The binder covered a largely nonpolar surface on a STAS domain-containing protein from Bacillaceae, made of loops, strands and an adjoining helix, with charged side chains around its edge. The binder was a helical miniprotein of 78 residues that met this surface with its first and third helices.

Target sequence: MPPYDGLLPSPHSETISSELSIPIVKVTDTIAILPLIGDINSARAKDLMERSLSQGSALGLSYLIIDLSGVTVVDTMVADQLFKVVAALKLAGIQVVLTGIRPEIAQTMVNLGIVIKHIPTFASLHTALIQLQKQKSILRN

Starting binder: SEESEKQIRAYMRILANAAIGLIKHLIKEEEEKGGESEETKEKIKRLKELAKDIKEAFENGDLEKLVDYIKELFKFLQ

Structure prediction before any mutation:
């Protein structure tokens, strides 16, 4: 069987790609969670943007909670890509909320001149969920 | 792969921890309403059962069940 770059039969390739793509978990009609885990390179950041926009629209989201507790390294490229995702989602009507920013990651972001203005943050996922549901209830009234 | 399995386990741990934190919050809220009514007792009982179910799904590596239990939990927020 000749090796054929990029044309190998795909079931193993699909499994690997699927396992690298962390699913978005819808928790209410309008709120979903996306944990980020490990290192995020440009390809994963692009995949994150495309999946977040596509799934956010299909799911009818108003809020996406992006949890950073599994993120161990931050540099300006990763931060820039995250902010591009946040901006794109906001244009699509989806407010991003950040959770789980470890103190050492926050210090690194300050040292790199990375500013998180106008993005709501919470210490934990469950706190964010409680607060977002409270805001939704108030608005409905 | 081993790396993919580690990422899935980390994902499940983050979800399970969030769910347990939320359950503790909701039980405290129900207890503050006065835990004497039958409705309050049933809600607390179900929340405790969900905590056990979530822990078991995490221990068994059953992501599908974990997500289903978490969705049931989030109905308490609506």

All structures and changes in binding described here were computed, and none was checked by experiment. A script chose the mutations, each time applying them to the working design, the best one so far. Mutations always refer to the binder.

## Variant 1

Ser4Leu, Ile14Tyr, Val67Asp and Leu77Arg came first. Ser4 had no steady contact; on the target, Ile14 lay against Pro35 and Ile37, Val67 grazed Val25, and Leu77 touched Gln133 and hydrogen-bonded to it through the backbone. The variant was a poorer predicted binder. It could not be placed reliably, leaving the cause open.

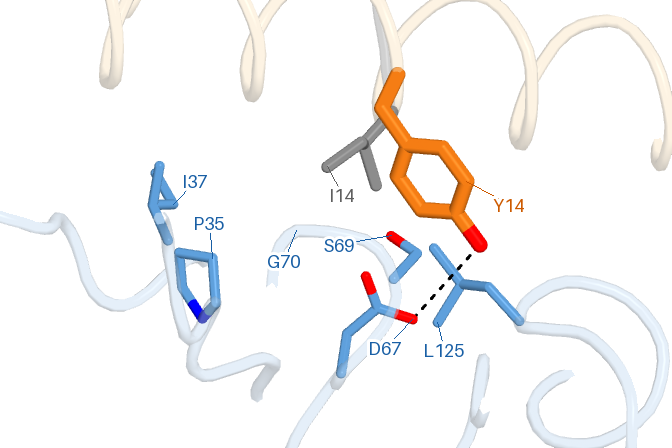
Ile14Tyr near target Pro35, Ile37 and Asp67, with the old side chain gray, the new one orange and target residues blue. Throughout, dashed lines are the polar contacts of just the one model drawn; the discussion ignores those that don't recur across predictions.

## Variant 2

Ile14Asn, His25Trp and Phe74Tyr replaced residues touching, respectively, target Pro35 and Ile37, Ile130, and Val27 and Leu129. The result was a predicted loss, with an uncertain binding position. Adding polar groups at two nonpolar contacts may have contributed.

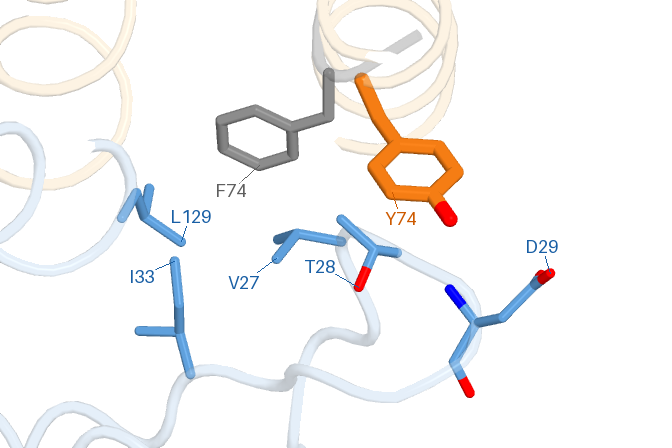
Phe74Tyr, overlaid on the earlier pose, near target Val27, Thr28 and Leu129.

## Variant 3

Next came Gln7Glu, Leu22Ala, Lys71Glu and Leu77Glu. Gln7 had brushed target Glu19, Ile37 and Arg44, and Lys71 target Lys26; the leucines had met target Ile130 and Gln133. This variant was expected to be a weaker binder. Without a dependable model, no single mutation could be blamed.

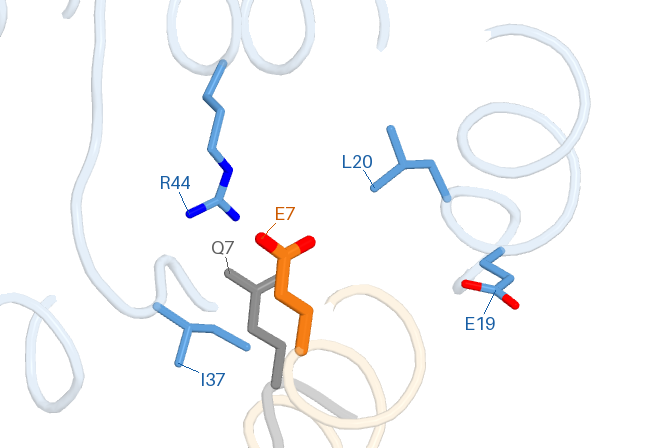
Gln7Glu near target Glu19, Ile37 and Arg44.

## Variant 4

Glu3Leu, Ala18Gly, Leu26Phe and Gln78Asp were combined. Glu3 and Leu26 had no lasting contacts, Ala18 rested on target Leu125, and Gln78 skimmed target Thr28 and Gln133. A large predicted gain made this the working design.

The binder shifted: Phe26 reached target Lys134, Gly18 made only light contacts, and binder Ile14 traded target Ile37 for Asp67. Binder Leu22 and Val67 gained target Leu129 and Val25. Losing a methyl at position 18 perhaps let the helix settle while the new ring extended the interface, but neither change was tested alone.

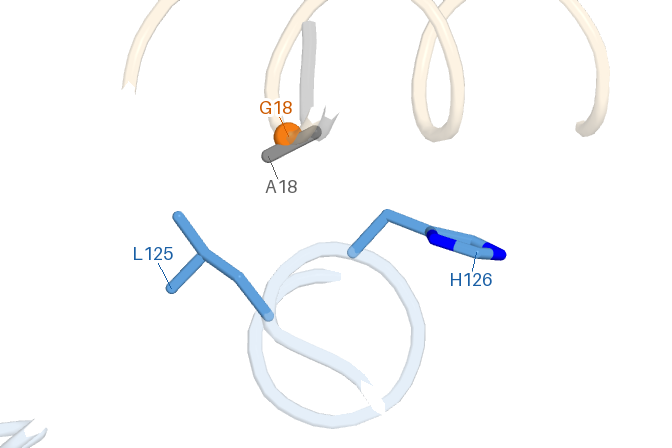
Ala18Gly beside target Leu125 and His126.

## Variant 5

Ser1Gln, Leu22Ile and Leu77His altered a free terminus, a contact with target Leu129 and Ile130, and the residue whose backbone bonded to target Gln133. The predicted loss was large, and no trustworthy pose emerged. Isoleucine, branching close to the backbone, may have fitted poorly.

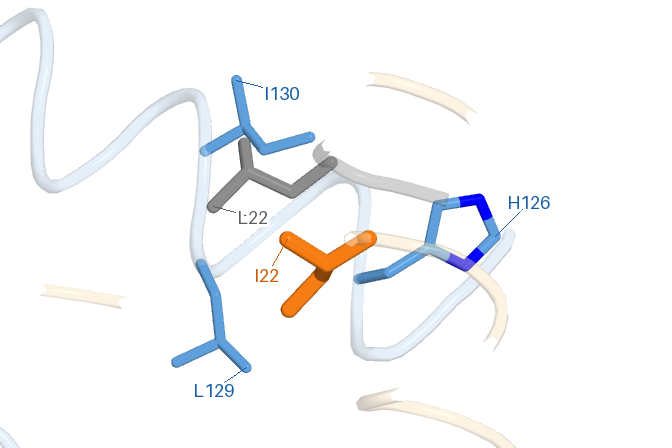
Leu22Ile near target His126, Leu129 and Ile130.

## Variant 6

Tyr11Asp and Phe74Glu exchanged two rings for acids. Tyr11 had hydrogen-bonded to the backbone of target Pro23 and lain against Pro23, Val25 and Pro35; Phe74 had covered target Val27, Thr28 and Leu129. This was a much poorer predicted binder. Its placement was unresolved, but burying charges on these nonpolar patches would probably be costly.

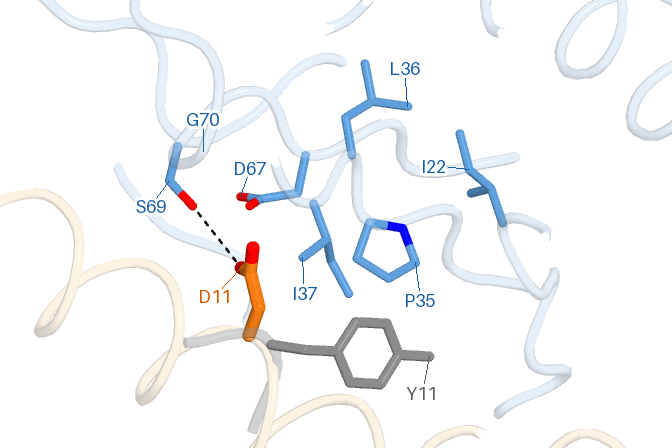
Tyr11Asp near target Ile22, Pro35 and Ile37.

## Variant 7

Tyr11Arg came with Ile14Val, His25Asn and Ile70Gly. Besides the tyrosine's contacts, these involved Ile14 on target Pro35 and Asp67, His25 on target Ile130 and Lys134, and Ile70 on target Val27. The variant was expected to be a far weaker binder.

In a shifted pose, Arg11 bonded to the target backbone at Pro23 and Pro35. However, Val14 lost Pro35, Asn25 lost the hydrogen bond to Lys134, and Gly70 touched nothing steadily. The extra backbone bond apparently could not offset those losses.

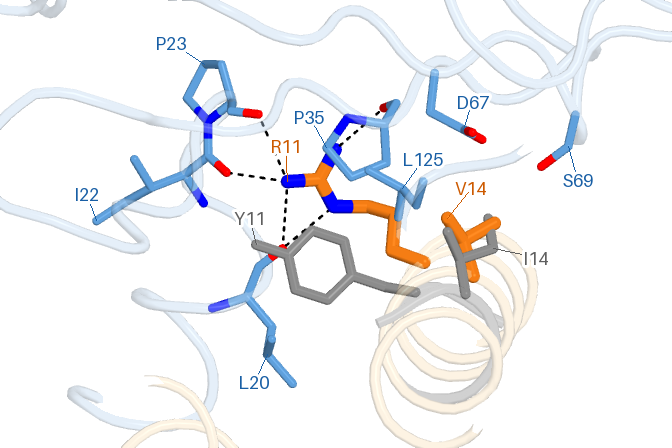
Tyr11Arg and Ile14Val near target Pro23, Pro35 and Asp67.

## Variant 8

Glu2Pro changed a residue without a steady partner, and Leu22Met one resting on target Leu129 and Ile130. The pair gave a predicted gain and was carried forward.

As the binder moved, Pro2 met target Glu19, Met22 added target Gln133, and binder Phe26 gained target Ile130. Flexible, unbranched methionine plausibly followed the target helix better, although proline may have shared the credit.

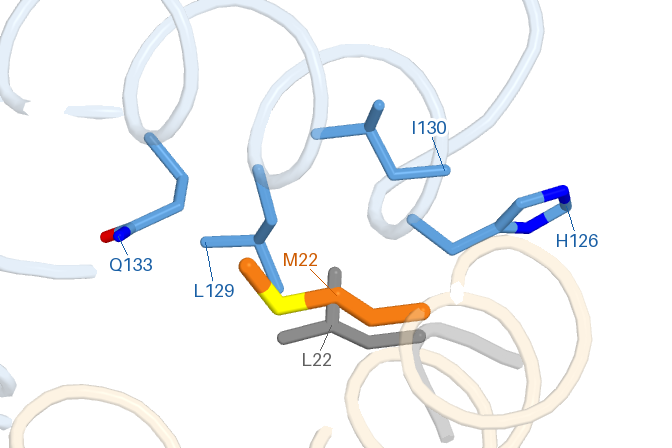
Leu22Met beside target Leu129, Ile130 and Gln133.

## Variant 9

Gln7Glu returned, with Ile8Leu and Lys71Gln. Gln7 had grazed target Ile37, Ile8 had no stable contact, and Lys71 leaned on target Val27. This better predicted binder became the working design.

Glu7 lay against Ile37 and formed a salt bridge with target Arg44. Gln71 kept Val27 and hydrogen-bonded to the backbone of target Lys26, while Leu8 stayed free. Either new polar link could explain the gain; Glu7's earlier appearance in a losing variant showed how much companion mutations could matter.

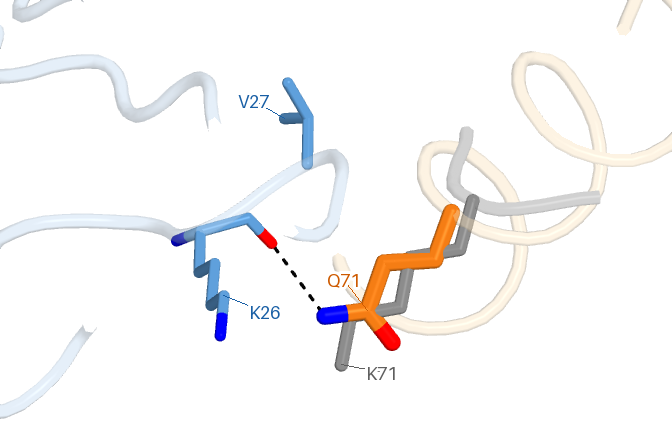
Lys71Gln beside target Lys26 and Val27.

## Variant 10

Leu3Phe, Glu29Arg, Val67Leu and Phe74Tyr followed. On the target, Leu3 had touched Ile22, Glu29 had paired with Lys134, Val67 had met Val25, and Phe74 had spanned Val27, Thr28, Leu129 and Gln133. A large predicted loss resulted.

The pose changed, Arg29 lost the salt bridge, Tyr74 kept only Val27 and Leu129, and binder Tyr11 lost its hydrogen bond. Placing a positive charge near a lysine was one likely cost.

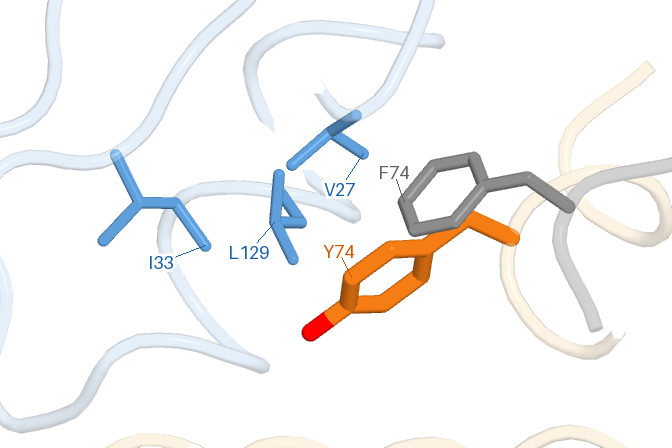
Phe74Tyr, with the old binder overlaid on the new pose, near target Val27, Ile33 and Leu129.

## Variant 11

Tyr11Val, Leu15Met and Val67His were tried together. Tyr11 now stretched from target Ile22 to Ile37, Leu15 touched target Ile33 and Pro35, and Val67 target Val25. The variant was expected to be a weaker binder.

Val11 gave up Ile22, Val25 and the hydrogen bond, and Met15 exchanged Pro35 for Val25. His67 bonded to the backbone of target Lys26, seemingly too little to replace the tyrosine's reach.

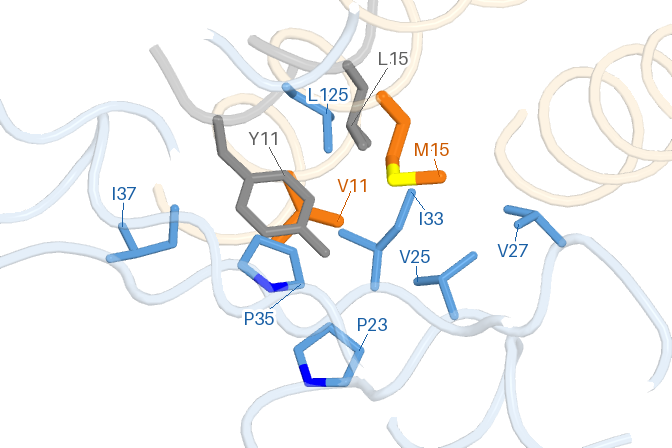
Tyr11Val and Leu15Met near target Pro23, Val25, Ile33 and Pro35.

## Variant 12

Ala10Phe, Gly21His and Phe26Met changed residues that met, respectively, target Ile37, His126 (lightly), and Ile130 and Lys134. The outcome was a far poorer predicted binder. No reliable arrangement was found; rings replacing two tiny residues may have crowded the interface.

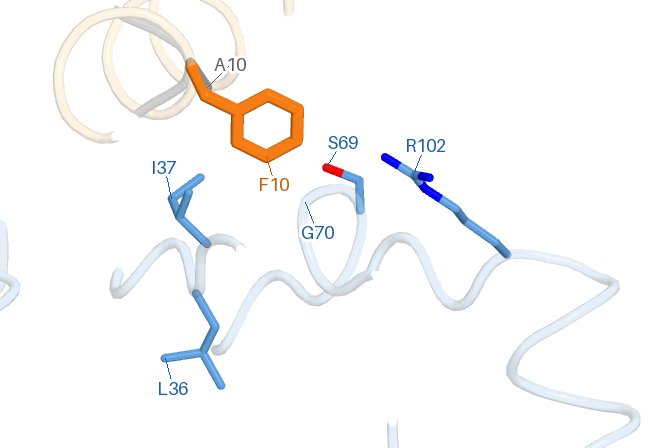
Ala10Phe, overlaid on the earlier pose, near target Ile37, Ser69 and Gly70.

## Variant 13

Leu3Asp, Ala10Gly, Glu29Arg and Phe74Leu affected contacts with target Ile22, Ile37, Lys134 and the patch around Val27, in that order. The predicted loss was again large. The binder's position was uncertain, though less nonpolar contact and a reversed charge were plausible causes.

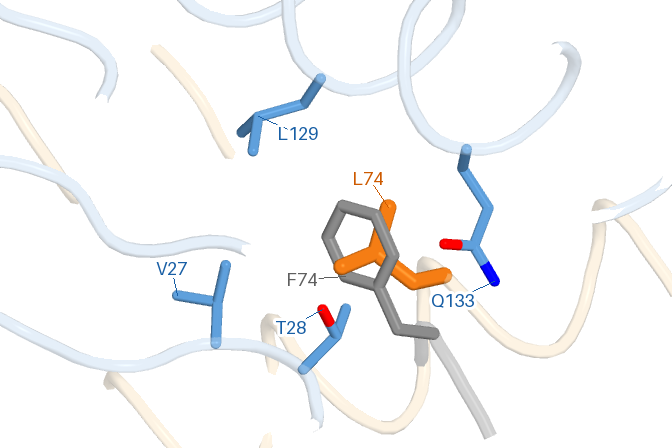
Phe74Leu near target Val27, Thr28, Leu129 and Gln133.

## Variant 14

Met22Tyr and Leu77Gln replaced two neighbours of target Gln133; the methionine had also covered target Leu129 and Ile130. Together they brought a predicted loss.

Tyr22 no longer reached Gln133, and Gln77 only skimmed it. Binder His25 and Phe26 both lost target Lys134, suggesting that the rigid tyrosine may have disturbed this end of the interface.

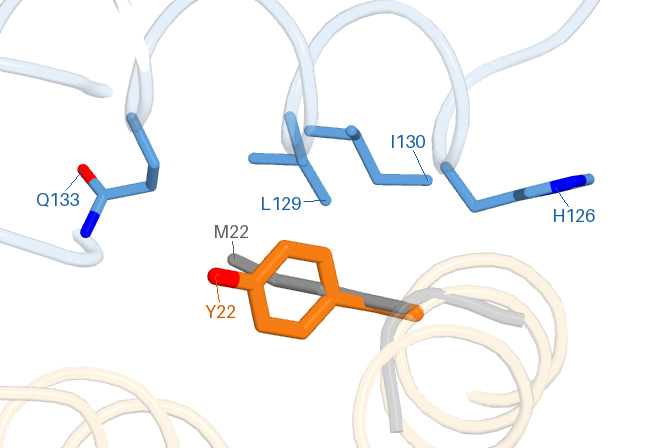
Met22Tyr near target Leu129, Ile130 and Gln133.

## Variant 15

Gly18Asp and Met22Pro accompanied Phe74Tyr. Gly18 had brushed target Leu125, His126 and Leu129, while Met22 and Phe74 had shared target Leu129 and Gln133. The variant was expected to be a much weaker binder.

In the altered pose, Asp18 sat near the like charge of target Asp67, Pro22 touched only His126, and Tyr74 lost Gln133. Charge repulsion and a helix-disrupting proline probably both hurt.

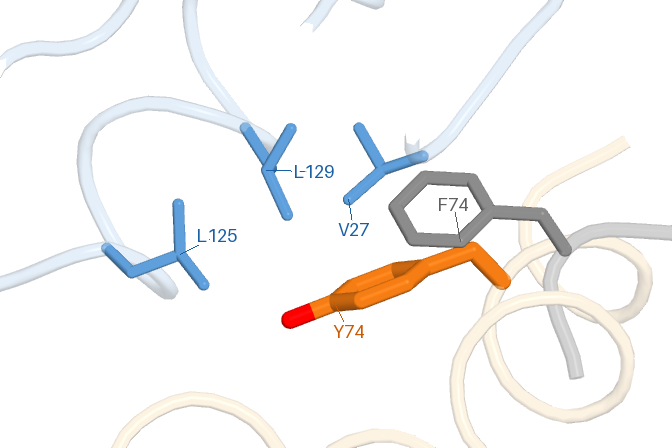
Phe74Tyr, with the old binder overlaid on the new pose, near target Val27, Leu125 and Leu129.

## Variant 16

Leu15Phe, Phe74Met and Leu77Ile swapped nonpolar residues at target Ile33 and Pro35, the Val27 patch, and Gln133, respectively. This was a poorer predicted binder.

The pose moved. Phe15 added target Val25 and Ile77 added target Ile130 and Lys134, but Met74 lost Val27 and the backbone bond to Gln133 disappeared. The new contacts apparently did not compensate.

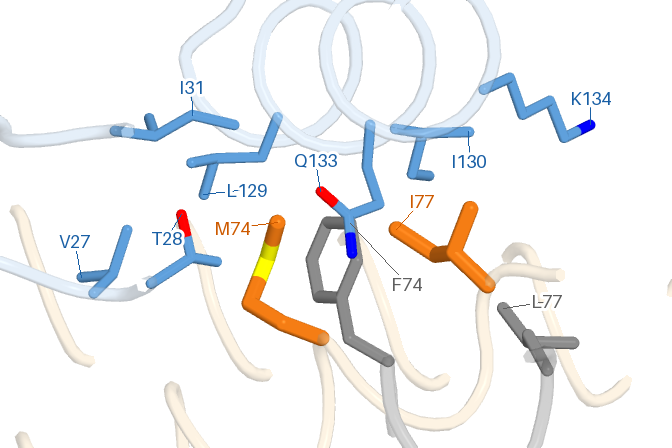
Phe74Met and Leu77Ile near target Val27, Leu129, Ile130 and Gln133.

## Variant 17

Val67Ile enlarged the residue on target Val25, and Leu77Thr shortened the one on target Gln133. The predicted loss was large.

Ile67 retained Val25, while Thr77 hydrogen-bonded to Gln133 without the leucine's nonpolar contact. These modest changes did not explain so large a drop.

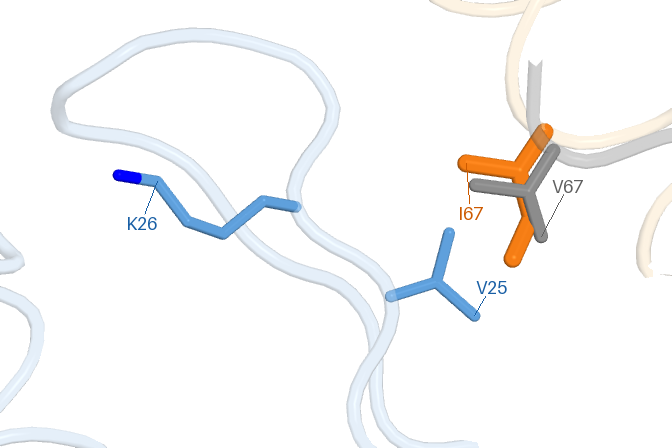
Val67Ile beside target Val25 and Lys26.

## Variant 18

Tyr11Phe removed the hydroxyl from the residue bonded to target Pro23. Alongside it, Phe74Leu shrank the ring spanning target Val27 to Gln133, and Asp78Tyr replaced a faint Gln133 contact. The result was a much poorer predicted binder.

Phe11 lost the hydrogen bond and target Ile37, and Leu74 lost target Leu129 and Gln133. Tyr78 settled against Gln133, but weakening both aromatic anchors probably mattered more.

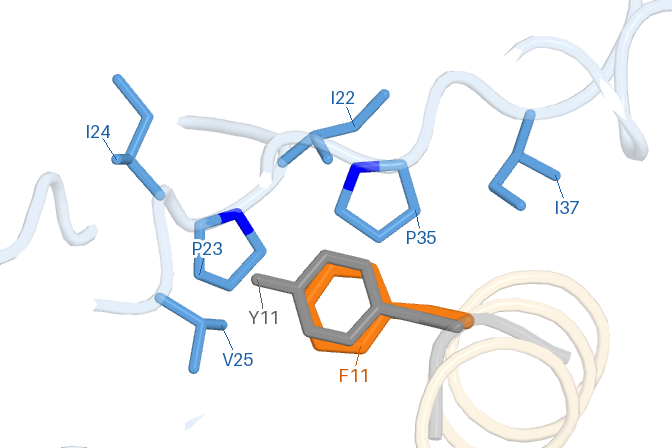
Tyr11Phe near target Pro23, Val25, Pro35 and Ile37.

## Variant 19

Ser1Glu, Glu7Phe, Tyr11Ser and Ile14Phe reworked the binder's N-terminal stretch. Ser1 had grazed target Ser21 and Arg44, Glu7 had paired with Arg44, Tyr11 had covered the patch around target Pro23, and Ile14 had met target Pro35 and Asp67. This variant was expected to be a far weaker binder.

The binder shifted, the salt bridge vanished, and Ser11 kept only Pro35. Phe14 reached target Ile37, Ser69 and Gly70, evidently no substitute for the lost interactions.

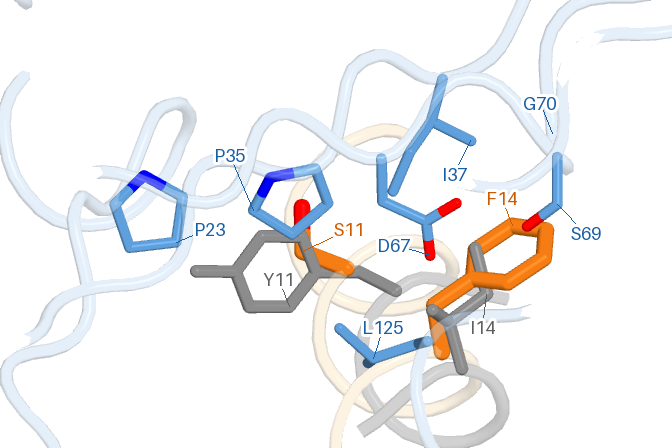
Tyr11Ser and Ile14Phe near target Pro35, Ile37, Ser69 and Gly70.

## What the predictions favored

The best design was variant 9, which also carried the mutations of variants 4 and 8. It was a far better predicted binder than the start, with a confidently modelled interface.

Final binder: SPLSEKELRAYMRILANGAIGMIKHFIKEEEEKGGESEETKEKIKRLKELAKDIKEAFENGDLEKLVDYIQELFKFLD

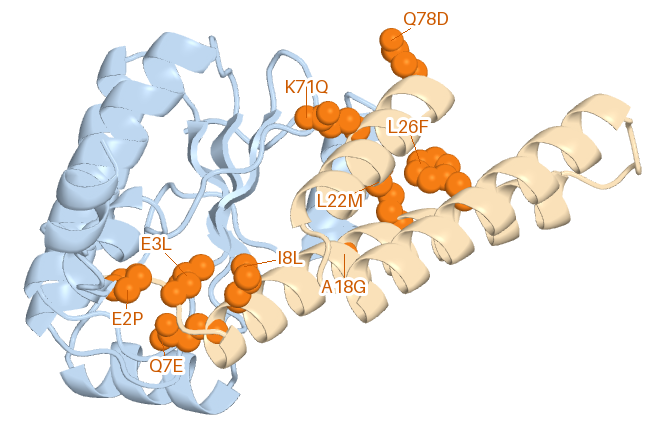
The final complex, with the target pale blue, the binder pale orange and side chains differing from the start as orange spheres.

Because mutations came in groups, preferences at single positions remained inferences. The predictions favored two aromatic anchors on the binder: Tyr11, covering the target's Pro23 and Pro35 patch and bonding to its backbone, and Phe74, bridging target Val27 and Leu129. Every variant that replaced either was a predicted loss.

Around these, they favored aliphatic binder residues at 14, 15, 67 and 70, small ones at 10, 18 and 21, and flexible Met22, aromatic Phe26 and Leu77 along the target helix. At the rim, binder Glu7 and Glu29 complemented target Arg44 and Lys134, while His25 and Gln71 supplied hydrogen bonds. The predictions argued against charges on the nonpolar patches, like charges beside target Asp67 or Lys134, proline within the first helix, and trading an anchor for scattered new contacts.